Engineer: The surface our binder covers is a mostly helical patch of nonpolar side chains, mixed with loops and charged residues, on a LuxR C-terminal-related transcriptional regulator from Cypionkella sp.

Target sequence: MINVVILESKTFLVDRFSGVLSKWDFVKETSVFQSSLDFQQAMMQFFYDVLLVDLDFSDDSMLDVIRSITKLHPKTAVIAISEKSDPETVLDCVKAGVSGYLLKDDSTFGVKTAITEVLNRGAPISPTVALHLLKRLSVSSNPGIRTQNRQPSLNLTKRESDVIGLFAKGLTTKEVSLELGMSEKTVPVHLRNIYKKLGTSNRKQAVIKAQTLGLIH

Starting minibinder, 70 residues: NPSEEEERRVQIRLNSNIFKLVKFIVFPDTSKEKEMKEELEEIERQFDSLGEEGKEMLRKIKKLMNIIIN

How do they meet?

Analyst: Mainly through the binder's first helix, which lies across target Val94, Ala123 and Leu133, while its third helix reaches target Leu134 and Ser138. All structures and binding outcomes here are computed, not measured.

Engineer: Each step mutates the best design so far, the incumbent. First is I25V/I69L. Binder Ile25, in the first helix, grazes target Leu137, and Ile69 in the binder's tail has no stable contact. What happens to binding?

Analyst: It likely stays put, so the incumbent remains. The binder shifts, and its Val25 rests against target Leu137. A slightly smaller nonpolar side chain seems to serve equally well.

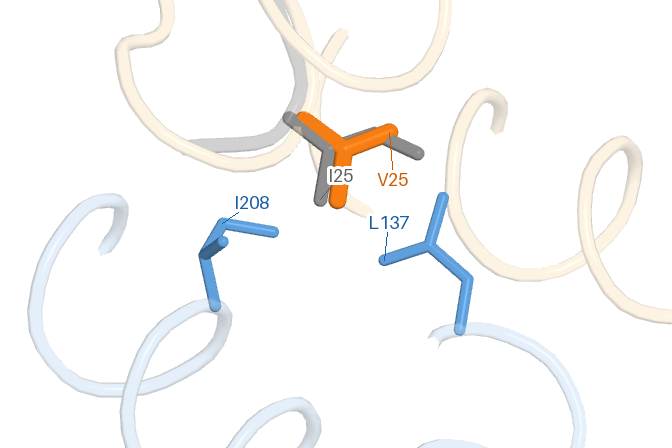
I25V near target Leu137 and Ile208, with the old binder laid onto the new pose, the old side chain gray, the new one orange and target residues blue. The close-ups each come from a single predicted structure, whose polar contacts are dashed; the text counts only contacts that most of the models share.

Engineer: Binder Asn15, in the first helix, touches target Ala130, and Phe27 in the following loop touches target Lys95. Describe the predicted binding consequence of N15E/F27Q.

Analyst: None. The incumbent stays. In a shifted pose, binder Glu15 only brushes target Ile125 and Pro127, and binder Gln27 skims target Val94 and Lys95. Some nearby packing also disappears, so the contacts don't explain the tie.

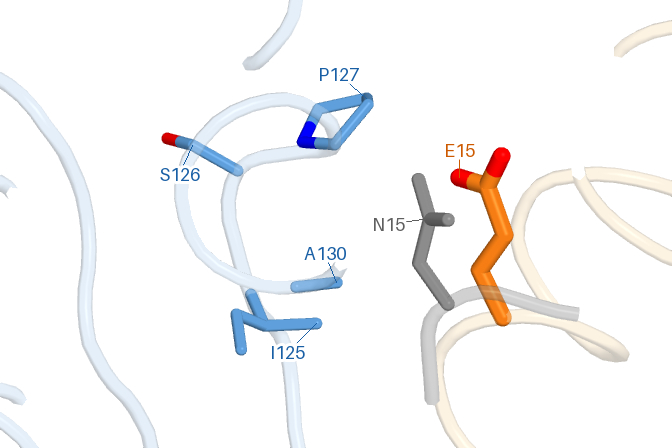
N15E near target Ile125, Pro127 and Ala130.

Engineer: In the binder's first helix, Arg8 hydrogen-bonds to the backbone of target Thr108, and Ser16 sits against target Ala123, bonding to its backbone. Rate R8N/S16L: helps, hurts, or neutral?

Analyst: Hurts, by prediction, and the pair is dropped. No reliable pose emerges. Leucine lacks serine's hydroxyl and asparagine lacks arginine's reach, so either hydrogen bond could be lost.

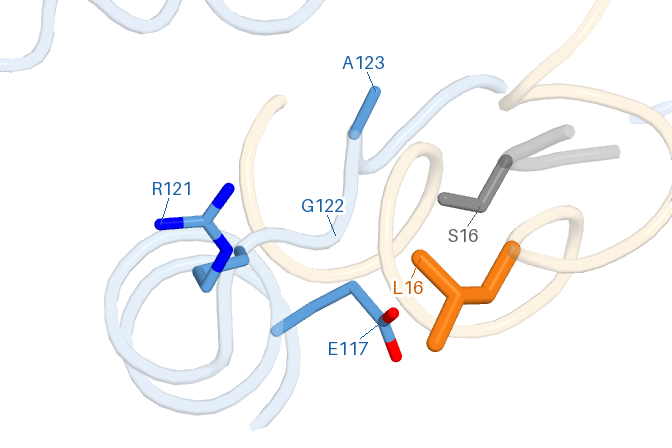
S16L laid onto the earlier design's pose, near target Arg121, Gly122 and Ala123.

Engineer: In the binder's third helix, Lys60 touches target Ser138, while Ile67 has no lasting partner. Good or bad for binding: K60E/I67E?

Analyst: Good, with a large predicted gain, and this becomes the incumbent. Binder Glu60 hydrogen-bonds to target Ser138 and touches target Leu134, while binder Glu67 meets target Lys204, plausibly helped by opposite charges. The pose shifts, bringing binder Ile25 and Leu64 against target Leu137, and binder Met57 against target Leu131. The third helix seems better seated, though neither mutation can take sole credit.

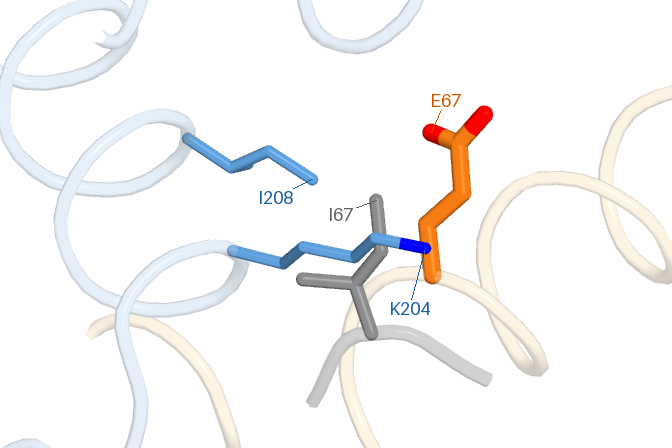
I67E near target Lys204 and Ile208, with the old binder laid onto the new pose.

Engineer: Binder Ile18, in the first helix, rests on target Leu134, and binder Leu64, in the third, on target Leu137. Is I18Y/L64F better, worse, or the same as the incumbent?

Analyst: Far worse in the prediction, so it is discarded. Its placement is too uncertain to assign contacts. One or both aromatic rings may be too bulky against those target leucines.

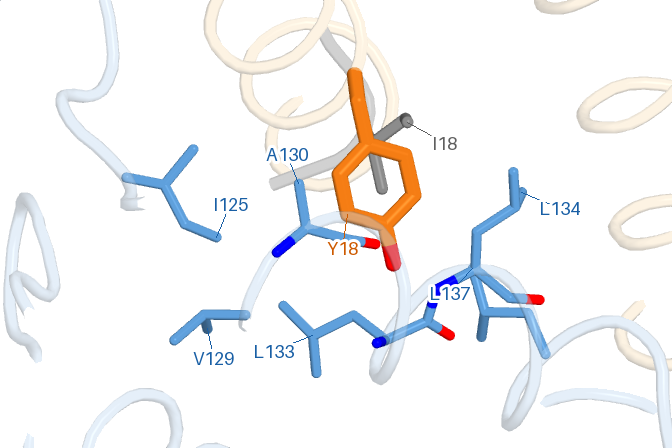
I18Y laid onto the earlier design's pose, near target Ala130, Leu133 and Leu134.

Engineer: Early in the binder's first helix, Arg8 now only grazes target Thr108 and Thr113, and Ile12 lies against target Phe109. What happens to binding with R8V/I12H?

Analyst: It likely holds level, and the incumbent stands. Binder Val8 makes no stable contact, while binder His12 hydrogen-bonds to target Glu117. That bond may offset lost packing, or this end of the helix may contribute little.

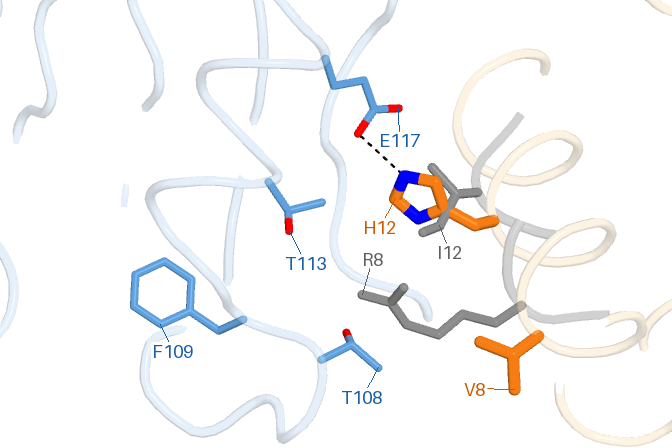
R8V/I12H near target Thr108, Phe109, Thr113 and Glu117.

Engineer: Midway along that helix, binder Phe19 nestles among target Val94, Ser99, Gly100, Ala123 and Ile125. Binder Phe24 has no regular partner. A verdict on the predicted consequence of F19Y/F24H?

Analyst: Decline. It is a large one, so neither mutation is kept. Binder Tyr19 hydrogen-bonds to the backbone of target Val98, and binder His24 stays unengaged. The pose moves, and binder Lys20, Val26 and Glu60 lose packing, despite gains at target Ala130. Accommodating the hydroxyl may displace the binder from a pocket suited to a plain ring.

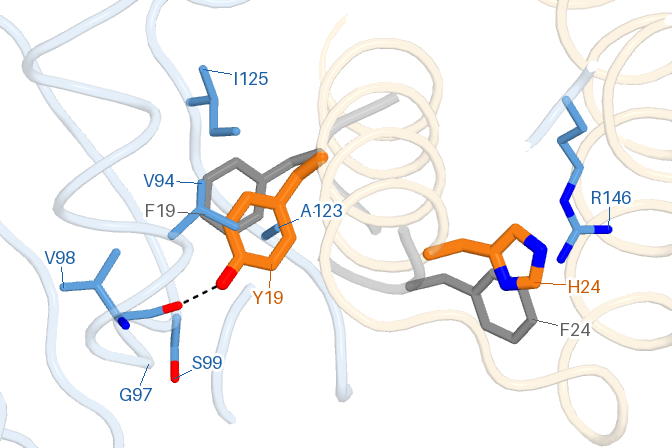
F19Y/F24H with target Val94, Val98, Ala123 and Ile125.

Engineer: Binder Ile25 now touches target Leu137 and Lys209, its backbone hydrogen-bonding to the latter. Binder Phe27 leans on target Lys95. Does I25Y/F27Y help, hurt, or come out neutral?

Analyst: It is predicted to hurt badly, and the incumbent stays. In an altered pose, binder Tyr27 adds a hydrogen bond to the backbone of target Lys95, but binder Tyr25 retains only target Leu137. Losing the hold on target Lys209 may outweigh the new bond.

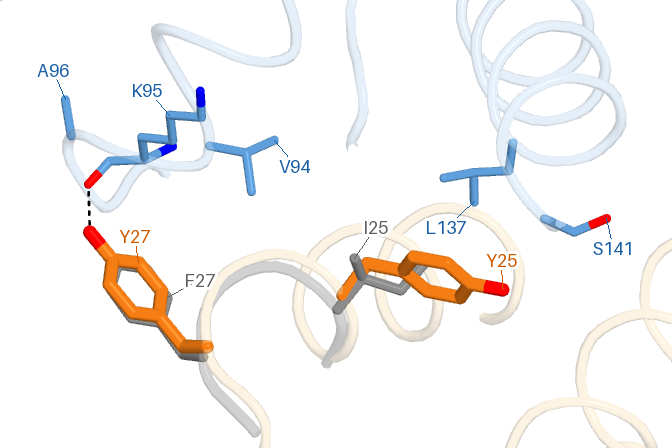
I25Y/F27Y near target Lys95 and Leu137, with the old binder laid onto the new pose.

Engineer: Binder Phe19 fills the pocket beside target Val94, and binder Ile69 brushes target Gln205. Is F19L/I69Y good or bad for binding?

Analyst: Bad, by a wide predicted margin, so it is set aside. Binder Leu19 still reaches target Gly100, Ala123 and Ile125, but misses target Val94 and Ser99. Binder Tyr69 finds no steady partner. The pose shifts, again costing binder Val26 and Glu60 some packing. As with tyrosine, the likely lesson is that this pocket is particular about shape.

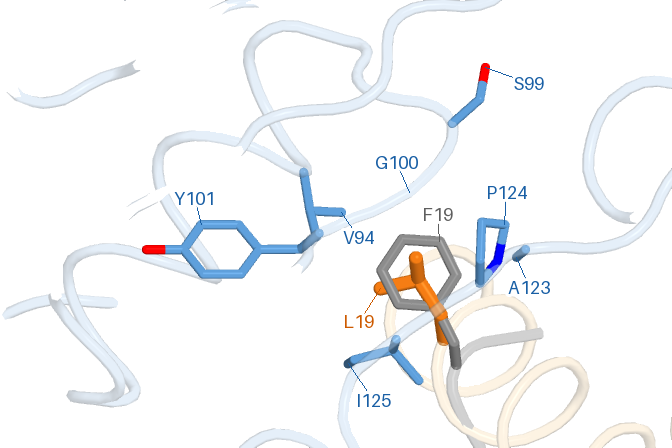
F19L among target Val94, Gly100, Ala123 and Ile125.

Engineer: Binder Lys23, in the first helix, lies on target Val94, and binder Leu64 on target Leu137. Is K23E/L64M better, worse, or the same as the incumbent?

Analyst: About the same, as modelled, and it is not adopted. Binder Glu23 only skims target Val94 and Val98, while binder Met64 spreads over target Leu134, Leu137 and Ser138. Flexible methionine may fit where rigid phenylalanine would crowd.

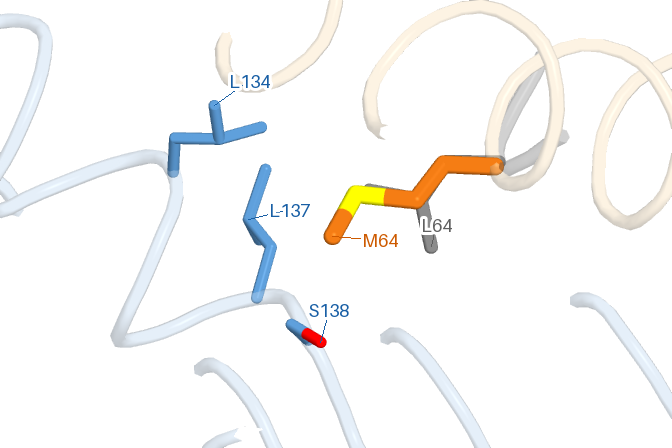
L64M near target Leu134, Leu137 and Ser138.

Engineer: Binder Pro28, in the loop after the first helix, lightly touches target Gly199 and Lys209. Binder Glu35, in the second helix, just reaches target Arg121. What happens to binding with P28L/E35D?

Analyst: It likely goes down sharply, and the incumbent is retained. There is no trustworthy pose, and such faint contacts don't explain the drop. Proline restricts the backbone, so replacing it may loosen the loop, though the aspartate could also matter.

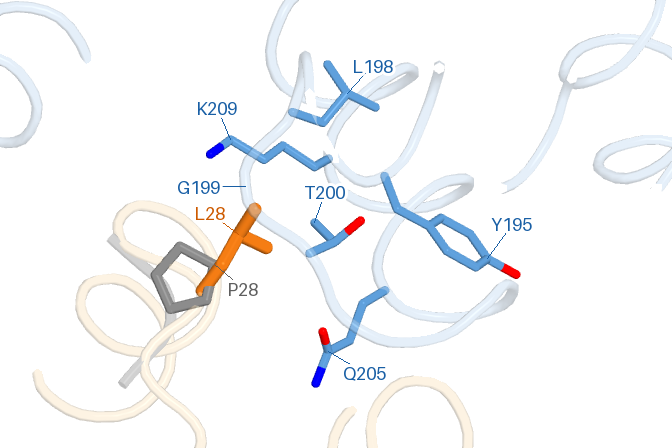
P28L laid onto the earlier design's pose, near target Gly199, Gln205 and Lys209.

Engineer: Binder Lys23 touches target Val94, and binder Val26, a turn further along, touches target Val94 and Lys95. What is the expected effect of K23M/V26F?

Analyst: None. The incumbent holds. Binder Met23 settles on target Ser99 and Ala123, binder Phe26 adds target Leu91, and binder Phe19 trades target Ser99 for Tyr101 and Leu133. There appears to be room for the new ring, but the added contacts bring no evident benefit.

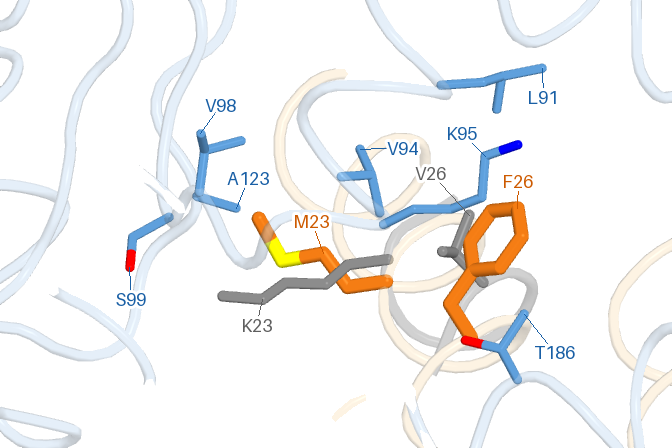
K23M/V26F near target Leu91, Val94, Lys95, Ser99 and Ala123.

Engineer: With binder Lys23 on target Val94 and binder Phe27 on target Lys95, rate K23M/F27H: helps, hurts, or neutral?

Analyst: Hurts, heavily, according to the prediction, so it is dropped. The pose shifts. Binder Met23 touches target Val94, Ser99 and Ala123, but binder His27 hardly reaches target Val94 and Lys95. Weaker loop packing is a possible cause, although glutamine there was tolerated in the starting design, alongside another mutation.

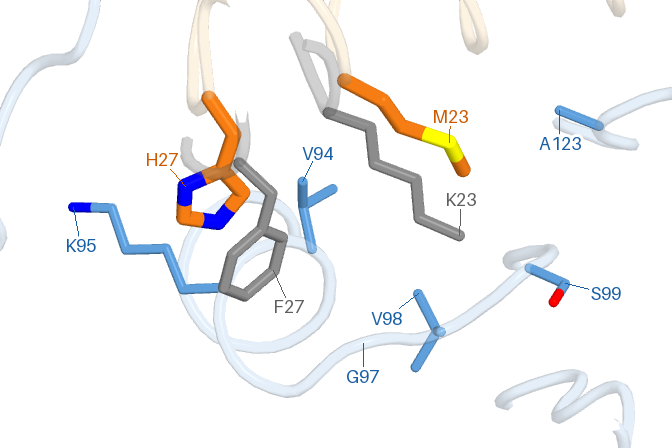
K23M/F27H near target Val94, Lys95, Ser99 and Ala123.

Engineer: Again binder Lys23 starts on target Val94, and binder Glu35 grazes target Arg121. Good or bad for binding: K23M/E35R?

Analyst: Good, in the prediction, and it becomes the incumbent. Binder Met23 lies on target Ser99 and Ala123, while binder Arg35 has no stable contact. Binder Phe19 gains target Val90, Tyr101 and Leu133 while leaving Ser99, and binder Val22 leaves target Val94. A better-seated ring may help, but similar gains accompanied K23M in the tie and the loss, so contacts alone don't explain this result.

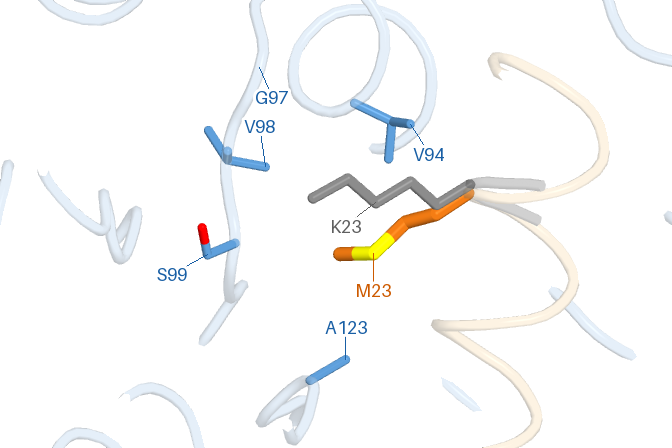
K23M near target Val94, Ser99 and Ala123.

Engineer: Binder Phe19 now contacts target Val90, Val94, Gly100, Tyr101, Ala123, Ile125 and Leu133, and binder Phe27 still touches target Lys95. Is F19A/F27L better, worse, or the same as the incumbent?

Analyst: Much worse, as computed, and it is not kept. No dependable pose is found. Alanine would leave the pocket largely empty, a plausible cause, though the loop mutation may contribute.

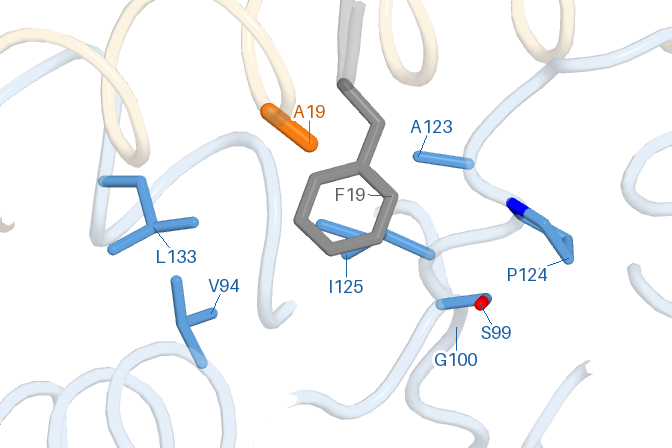
F19A with target Val94, Ala123, Ile125 and Leu133.

Engineer: Which design is best overall?

Analyst: The one carrying K23M/E35R/K60E/I67E. It is predicted to bind far better than the start, with a confidently modelled interface.

Final sequence: NPSEEEERRVQIRLNSNIFKLVMFIVFPDTSKEKRMKEELEEIERQFDSLGEEGKEMLREIKKLMNEIIN

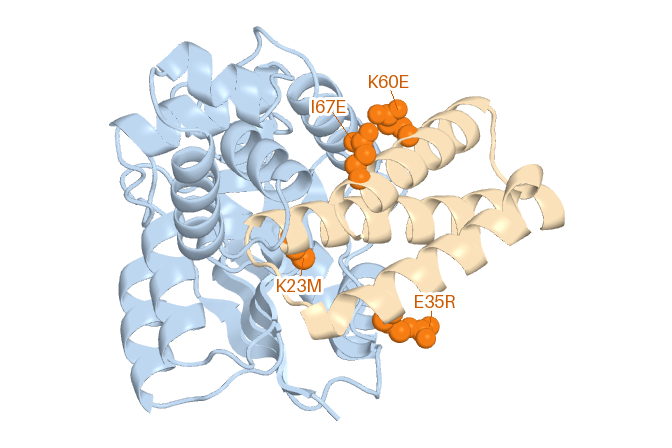
The whole final complex, with the target pale blue, the binder pale orange and the K23M/E35R/K60E/I67E side chains as orange spheres.

Engineer: What does this target want from a binder?

Analyst: The predictions favor a nonpolar first-helix face centered on binder Phe19, in the pocket around target Val94, Ala123 and Ile125. They favor aliphatic side chains at binder positions 18, 25 and 64, against target Leu134 and Leu137. On the third helix, they favor binder Glu60 and Glu67 together, facing target Ser138 and Lys204. Binder Met23 is favored when paired with Arg35.

Mutations came in pairs, so individual blame is tentative. Still, the predictions favor keeping the binder's small, polar Ser16 and its loop residues Phe27 and Pro28. They argue against aromatic rings at binder positions 18, 25 and 64, and against shrinking binder Phe19 or giving it a hydroxyl, even when that adds a hydrogen bond.